# Designing a nanobody against a DUF7718 domain-containing protein

The target is a DUF7718 domain-containing protein from a Chloroflexota bacterium.

Target sequence: MKSSREPRRSERFVMTLTLDDEILVHLQRESGAVVKFSVQYRARIRGEWRPIVRFDTAHQHAHKDVCYPDGTQETQELELDNYGIALTHALRDVKMQWEFYRERYERWQNGT

Starting nanobody, numbered sequentially along its chain: QVQLVESGGGSVQAGGSLRLSCAASGSTGLLFYMGWYRQAPGKQRELVAAILLFGPTKYADFVKGRFTISRDNAKNTVYLQMNSLKPEDTAVYYCKAEVLSSRDWGRFYDYWGQGTQVTVSS

In silico complex, binder last:
């Protein structure tokens, strides 16, 4: 059966890494194309959930935000023109590197 | 292109078990979603179970804990363990994959298997 309407699909996923580590994914697609996404690694540190690294398409381009305990963040532009490619990169990057991101955050928090 | 090959279907008496497998080959992208749908004669195709990259699962309400979906990412294969089968589970079961293609500007494409018959007799 053919649908004559192709509404934008909005999807949210939580991917549990450990009891204290998770990846949050928000995704919007339209007719198969990725039109918006957010991939965020969050960790529970000293009893509180903290954003550690976020990839998203805010401000009309893909970028990566490295979050610090004082609430500041360092933004890195991704030179990836296609949001599907950027989403793939983000998912793989966080899945492969979340332990290093957490360690860096904790070192910063401890003053080192 | 992605090709999906189902196996494990067949006939079983009520209360029995079957394990379906679906292997994906030819992928040039990320197998974001893999799942199972079923269609009985005269009915619409309906979701049975789905599993996402890195493990989140979803089950239709009628499954009620009887089926378990799992995934081996190294083999690009999804499995459906079906226990406590009932005659109303009789249907053609289809494997589906939603692939985030790296070739076609990062678009999602749906791929379907040819289906495997599951028949549960009283």
């Amino acid at each position: 059966m053919k649908s004559s309407r192709e509404p934008r699909r909005s999807e949210r996923f939580v991917m549990t890494l450990t009891l204290d580590d998770e990846i949050l994914v928000h995704l919007q697609r339209e007719s198969g194309a990725v039109v918006k996404f957010s991939v965020q690694y969050r960790a529970r540190i000293r009893g509180e959930w903290r954003p550690i690294v976020r990839f998203d398409t805010a401000h009309q381009h893909a970028h990566k935000d490295v979050c610090y305990p004082d609430g500041t963040q360092e933004t890195q532009e991704l030179e990836l023109d296609n949001y599907g490619i950027a989403l793939t990169h983000a998912l793989r990057d966080v899945k492969m590197q979340w332990e290093f991101y957490r360690e860096r955050y904790e070192r910063w928090q401890n003053g080192t | 292109q992605v090709q999906l090959v189902e196996s494990g279907g067949g006939s079983v008496q009520a209360g029995g078990s079957l394990r379906l497998s679906c292997a994906a080959s030819g992928s040039t992208g990320l197998l974001f979603y893999m799942g199972w749908y079923r269609q009985a004669p005269g009915k619409q195709r309906e979701l049975v179970a789905a599993i996402l990259l890195f493990g989140p699962t979803k089950y239709a309400d009628f499954v009620k804990g009887r089926f378990t979906i799992s995934r081996d990412n190294a083999k690009n294969t999804v499995y459906l363990q079906m226990n406590s089968l009932k005659p109303e589970d009789t249907a053609v079961y289809y494997c589906k994959a939603e692939v985030l293609s790296s070739r076609d500007w990062g678009r999602f494409y749906d791929y379907w298997g040819q289906g495997t018959q599951v028949t549960v007799s009283s």

All structures and binding outcomes here are computational predictions, and none has been measured.

## Trial 1: F32L, L52V, L100H

Together, the binder mutations F32L, L52V and L100H are predicted to weaken binding. In the starting design, F32 in CDR1 rests against target F13, L27 and L91, L52 in CDR2 meets target F13, and L100 in CDR3 lies on the target's helical L87 and T88. The variant cannot be placed reliably on the target, so its contacts offer no explanation. The starting design stays.

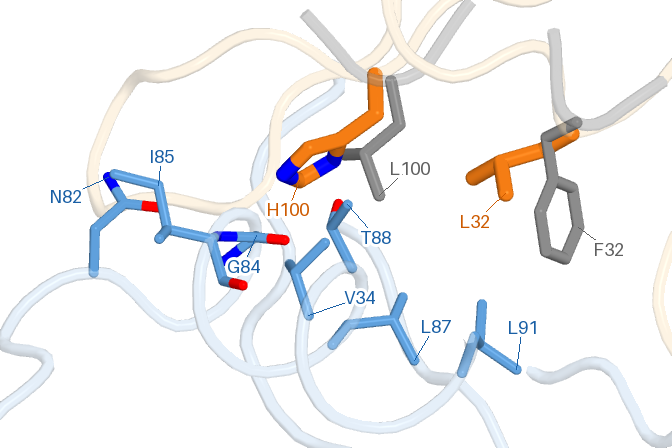
Binder L100H and F32L, overlaid on the earlier pose near target L87, T88 and L91, with old side chains gray, new ones orange and target residues blue. Here and below, any dashes link polar atoms that lie close in one sampled model; the text goes by what most predictions agree on, which may be fewer bonds.

## Trial 2: L53F

L53F, in CDR2, is predicted to strengthen binding. Neither the leucine nor the larger phenylalanine holds a consistent contact with the target, so the contacts do not explain the gain. This variant becomes the best design so far.

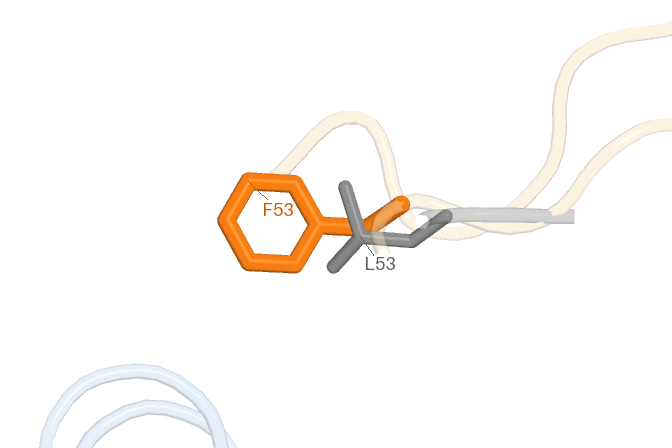
Binder L53F, with no target residue near enough to draw.

## Trial 3: F32L, L52N, W105D

With F32L, L52N and W105D, the modelled interaction gets stronger, and all three carry forward. Binder L32 keeps target F13 but gives up L27 and L91, while binder N52 still meets F13. In CDR3, D105 retains the backbone hydrogen bond to target N82, which evidently needs no tryptophan. Contacts with target M15, G84 and T88 are lost elsewhere, leaving the gain unexplained.

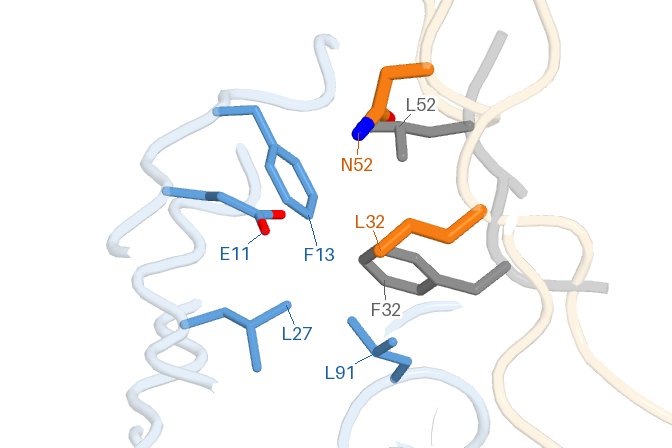
Binder F32L and L52N beside target E11, F13, L27 and L91.

## Trial 4: Y33W, P56N, K58N

The predicted effect of Y33W, P56N and K58N is positive, and the set is kept. In CDR1, position 33 trades a hydrogen bond to target E11 for packing against target F13. In CDR2, N56 hydrogen-bonds to the backbone of target V14, which proline only grazed, and position 58 stays out of contact. Binder L30, F53 and F54 also gain target L91, K95 and V25, respectively. The broader ring or the new amide may help, but neither is tested alone.

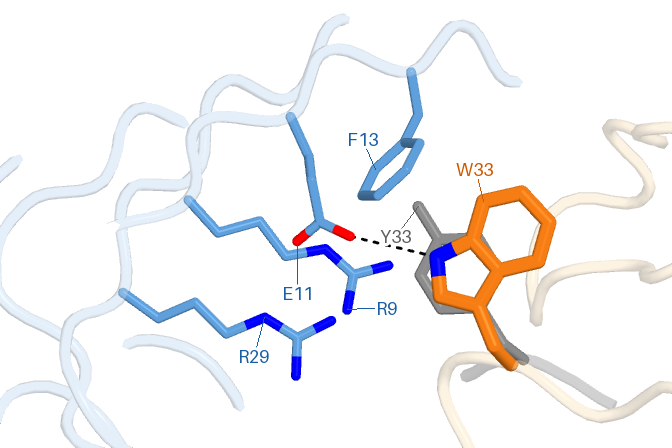
Binder Y33W near target R9, E11, F13 and R29.

## Trial 5: L31I, E98N, D104G

The combination of L31I, E98N and D104G comes out behind in the prediction and is dropped. Binder E98, in CDR3, forms salt bridges with target R9 and R29, whereas neutral asparagine makes only a hydrogen bond to R29. The backbone bond to target N82 passes from binder D105 to G104, and binder position 31 remains off the interface. Losing the charge pairing plausibly outweighs a new backbone bond between binder G106 and target V34.

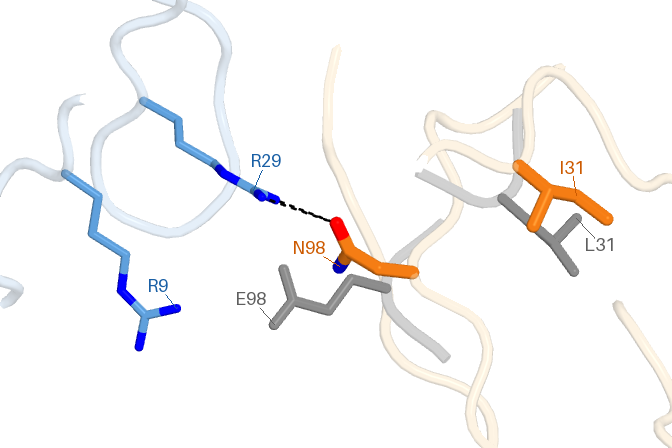
Binder E98N and L31I, shown with target R9 and R29.

## Trial 6: W33R, E98N, D104G

W33R, E98N and D104G are predicted to weaken binding greatly. Binder position 33 leaves target F13, position 98 loses its salt bridges, and G104 only brushes target N82 and I85. Binder L32 and F54 also come off F13. Adding positive charge while removing acids probably suits this arginine-bearing surface poorly, and the trial 4 design stands.

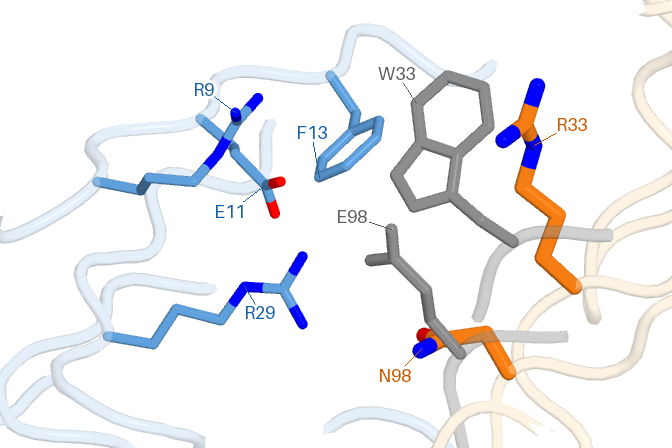
Binder E98N and W33R with target R9, E11, F13 and R29.

## Trial 7: N52Y

N52Y alone makes the modelled interaction much weaker and is discarded. The asparagine lightly touches target F13, but the tyrosine finds no lasting contact. Binder L32, W33 and F54 all lose F13, while binder F53 gains contacts at target L91, R92 and K95. A likely reading is that a bulky ring here disrupts how its neighbours gather around F13.

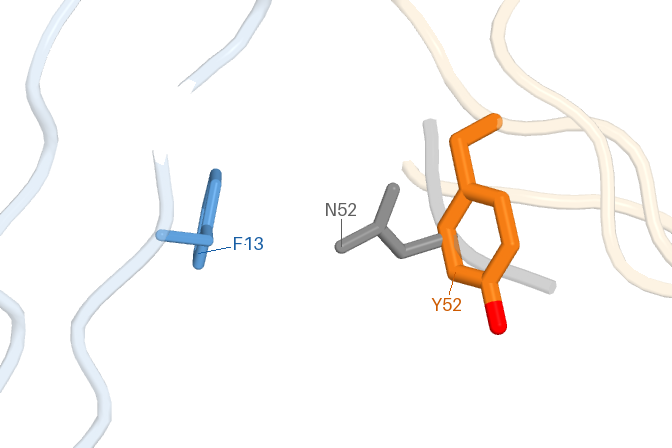
Binder N52Y next to target F13.

## Trial 8: E98T, S102G, D105E

For the CDR3 mutations E98T, S102G and D105E, the predicted effect is strongly negative. Threonine loses the salt bridges to target R9 and R29, glycine gives up serine's contact with target T88, and glutamate no longer makes the backbone bond to target N82. Packing around target F13 is lost too. With so many losses, no single mutation can be blamed, and none is kept.

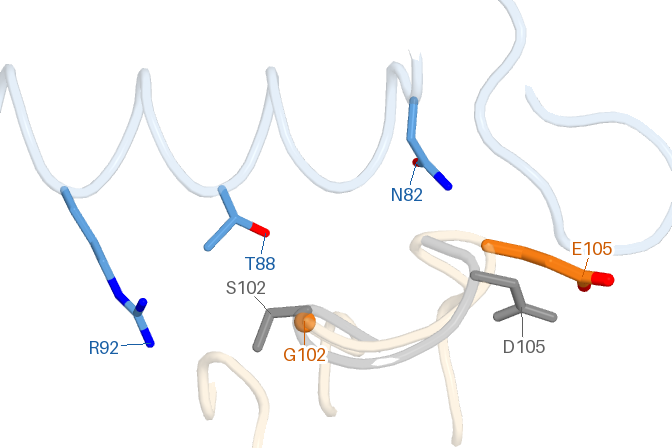
Binder D105E and S102G near target N82, T88 and R92.

## Trial 9: L32F, W33Y, N56P

Restoring starting residues through L32F, W33Y and N56P is predicted to be harmful. Binder F32 regains target L27 and L91, but Y33 only skims target F13, and P56 exchanges the hydrogen bond to target V14 for contact with M15. The added hydrophobic contacts apparently do not repay what is lost. The trial 4 design remains the best so far.

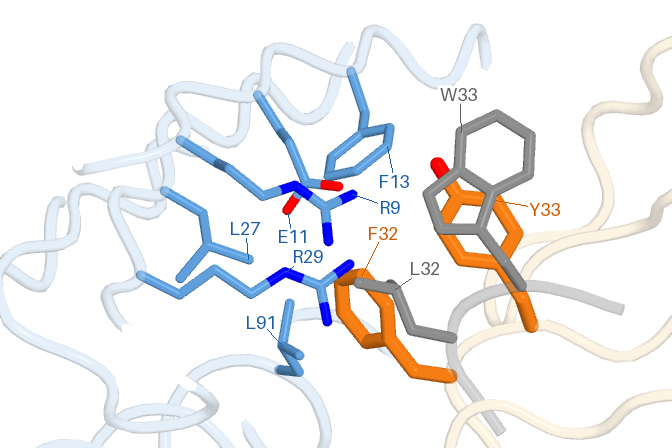
Binder L32F and W33Y with target residues including F13, L27 and L91.

## Trial 10: L32I, S102Y, R107G

The variant with L32I, S102Y and R107G falls far behind in the prediction and is set aside. Isoleucine, branched nearer the backbone than leucine, scarcely reaches target F13. Glycine loses arginine's hydrogen bond to the backbone of target S31 and most of its contact with target G32. Binder Y102 still meets target T88, although its bulk could carry a cost too.

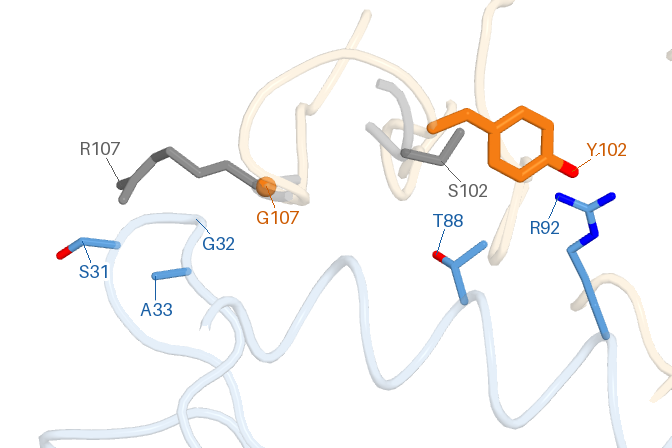
Binder S102Y and R107G with target S31, G32, A33, T88 and R92.

## Trial 11: L31I, N56D, S102L

L31I, N56D and S102L are predicted to be very harmful and are not kept. Binder D56 loses the hydrogen bond to the backbone of target V14, perhaps because a carboxylate cannot donate one as an amide can. Binder L102 touches target I85 as well as T88, and position 31 still has no stable partner. The share of each mutation is unresolved.

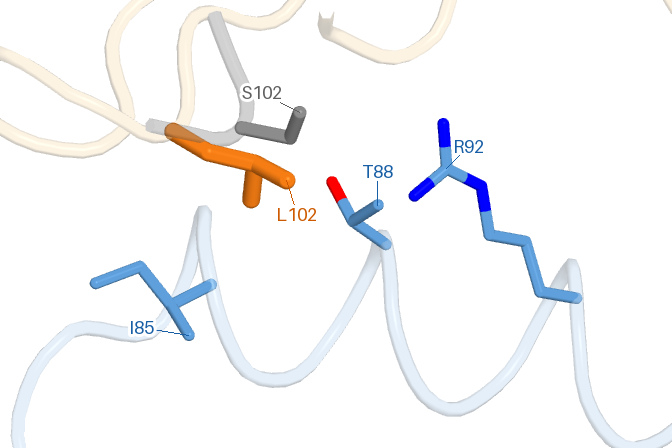
Binder S102L beside target I85, T88 and R92.

## Trial 12: F54V, R103S, D104G

The variant with F54V, R103S and D104G comes out ahead in the prediction and becomes the best design so far. The smaller V54 keeps target F13 and M15 but releases V25 and L91. Binder F53 moves from target K95 onto F13 and M15, and binder W33 swaps F13 for a hydrogen bond to target E11. Binder S103 and G104 only graze target I85. Valine may make room for the neighbouring ring on the target's strands, though it is not tested alone.

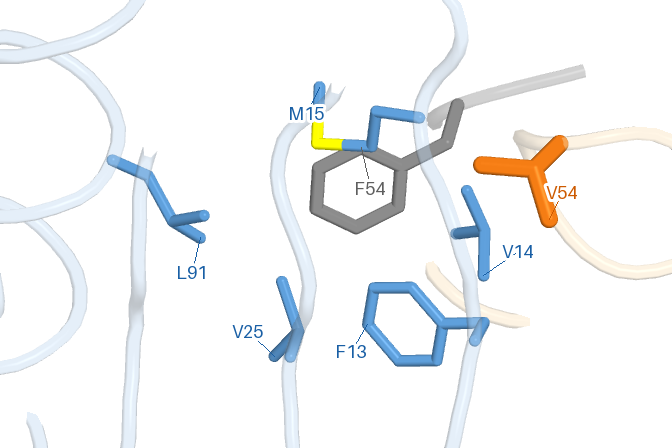
Binder F54V among target F13, V14, M15, V25 and L91.

## Trial 13: W33R, V54F, E98N

With W33R, V54F and E98N, the modelled interaction gets far weaker. Binder R33 loses the hydrogen bond to target E11, and N98 loses the salt bridges to target R9 and R29. The nanobody shifts, its F53 leaving target F13 and M15 for L91 and K95. As in trial 6, a poorer charge match is a plausible cause, and the variant is dropped.

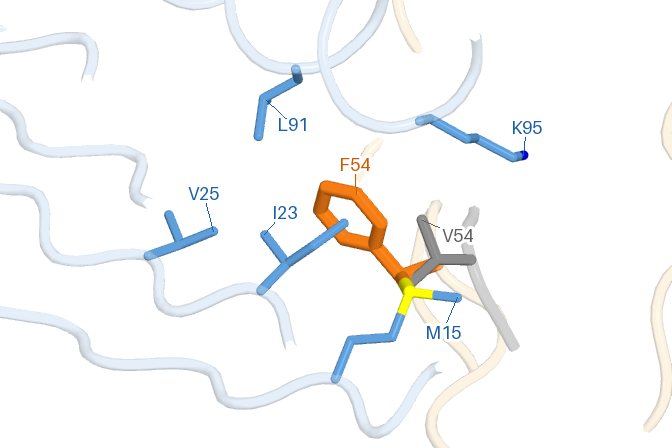
Binder V54F, with the old binder overlaid on the new pose, near target M15, I23, V25, L91 and K95.

## Trial 14: S102L

On its own, S102L is predicted to weaken binding, so serine stays. Both side chains lie against target T88, and the contacts do not reveal the cause. A small polar residue may simply fit beside this helix better than a larger hydrophobic one. The result suggests that S102L also contributes to the loss in trial 11.

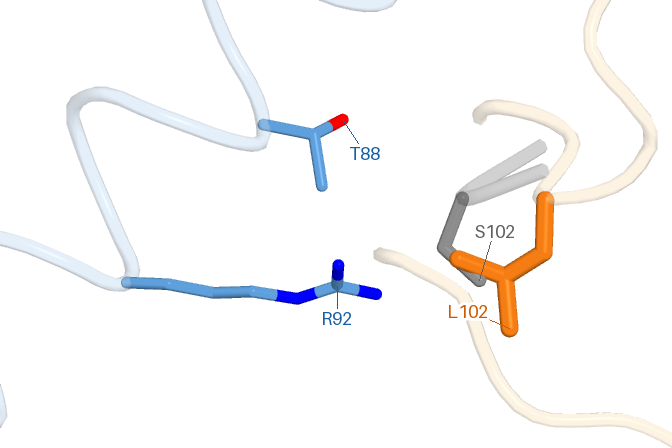
Binder S102L next to target T88 and R92.

## Trial 15: E98W, R107I, F108Y

E98W, R107I and F108Y have a strongly negative predicted effect and are discarded. Tryptophan replaces the salt bridges with packing against target E11 and F13, and isoleucine loses the hydrogen bond to target S31. Binder Y108 keeps target L27, R29 and V34 and adds L87, but loses both packing and a backbone bond at target G32. The pose also moves. Nonpolar contact seems a poor substitute for these polar links.

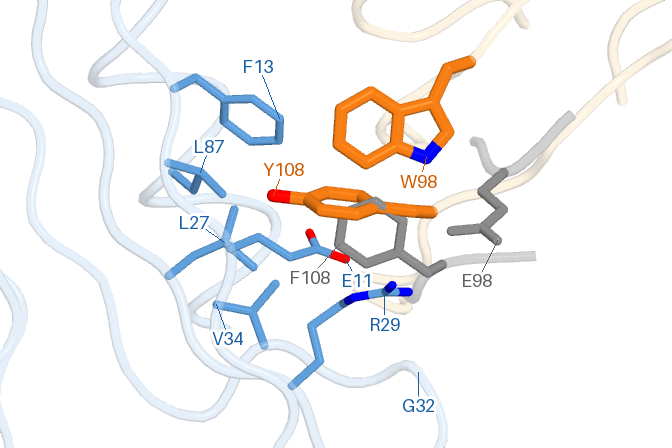
Binder F108Y and E98W with target residues including E11, F13, R29 and G32.

## Trial 16: V54F, S103R, D105P

The modelled interaction gets weaker with V54F, S103R and D105P. Binder F54 regains target V25 and L91, while F53 leaves target F13 and M15 for K95. Binder R103 has no regular contact, and P105 preserves the backbone bond to target N82. This reverses much of the rearrangement in trial 12, supporting the idea that a large residue at 54 displaces its neighbour. The trial 12 design stands.

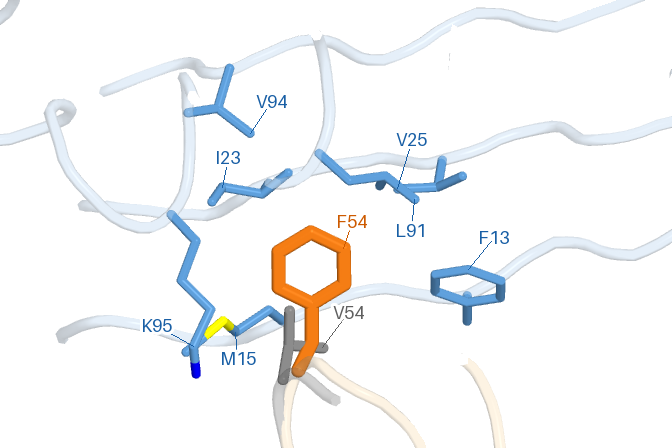
Binder V54F, with the old binder overlaid on the new pose, near target residues including F13, M15, V25 and L91.

## Trial 17: W33Y, N56M, E98D

W33Y, N56M and E98D are predicted to weaken binding sharply and are not retained. Binder Y33 lies against target F13 instead of bonding to E11, and binder M56 finds no stable contact. Aspartate keeps the salt bridge to target R29 but not R9. Its shorter side chain suggests that reach matters alongside charge, though the other mutations may share the cost.

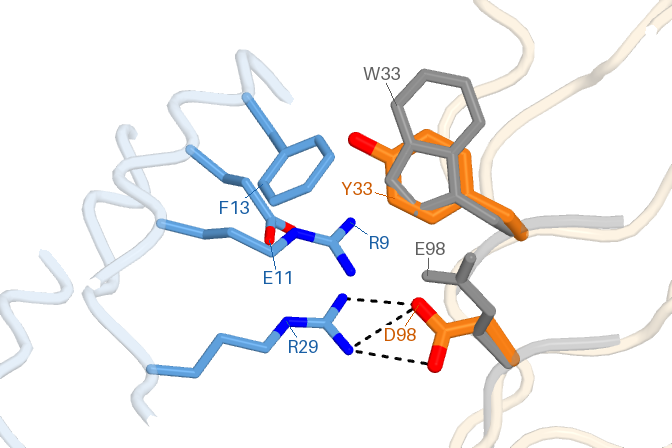
Binder W33Y and E98D near target R9, E11, F13 and R29.

## Trial 18: L30I, L32P, N56R

Together, L30I, L32P and N56R come out far behind in the prediction and are dropped. Beforehand, binder L32 sits against target F13, while binder L30 and N56 only brush target L91 and F13, respectively. No dependable pose emerges for the variant. Proline might distort CDR1, but there are no contacts to check this against.

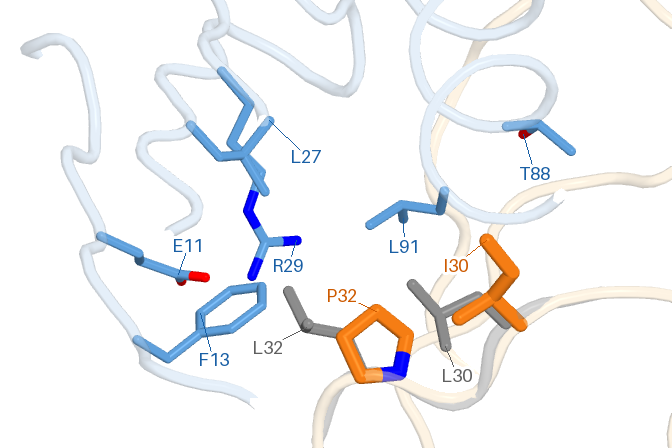
Binder L32P and L30I, overlaid on the earlier pose near target residues including F13, L27 and L91.

## Trial 19: N56D, E98V, R107N

N56D, E98V and R107N are predicted to be very harmful and are not carried forward. They remove the glutamate that pairs with target R9 and R29 and the arginine that bonds to target S31, and they put an acid near target F13. Any of these could matter, but the variant's placement is too uncertain to say.

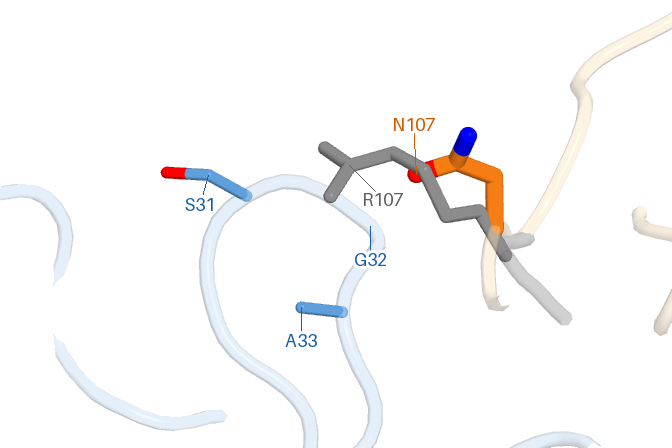
Binder R107N, overlaid on the earlier pose beside target S31, G32 and A33.

## The final design and what the target wants

The best design overall comes from trial 12 and is predicted to bind far more strongly than the start. It carries F32L, Y33W, L52N, L53F, F54V, P56N, K58N, R103S, D104G and W105D.

Final sequence: QVQLVESGGGSVQAGGSLRLSCAASGSTGLLLWMGWYRQAPGKQRELVAAINFVGNTNYADFVKGRFTISRDNAKNTVYLQMNSLKPEDTAVYYCKAEVLSSSGDGRFYDYWGQGTQVTVSS

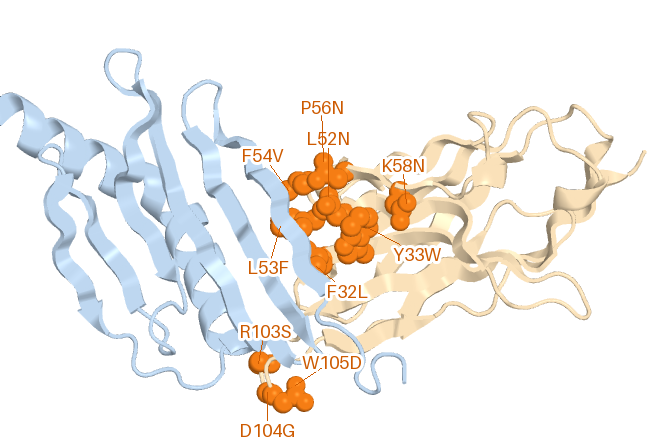
The whole final complex, with the target pale blue, the binder pale orange and side chains that differ from the start as orange spheres.

The predictions favor a well-fitted hydrophobic cluster on the target's strands, with binder L32 on target F13, and binder F53 and V54 on both F13 and M15. Fit appears to count for more than bulk, since the favored design has modest side chains at 32, 52 and 54. Nearby, binder W33 hydrogen-bonds to target E11.

In CDR3, they favor glutamate at 98, which has the charge and length to pair with target R9 and R29. Every variant replacing it fares worse, although each carries other mutations too. Binder R107 and F108 hold the target loop at S31 and G32 through its backbone, and the F108 ring covers target L27, R29 and V34. Binder L100 and the small S102 meet the target helix at L87 and T88. Position 105 bonds to target N82 through its backbone, which several side chains allow.

The clearest things to avoid, each tested alone, are tyrosine at binder position 52 and leucine at 102. From combined mutations, the predictions also disfavor arginine at 33, phenylalanine at 54 beside F53, and the loss of E98 or R107.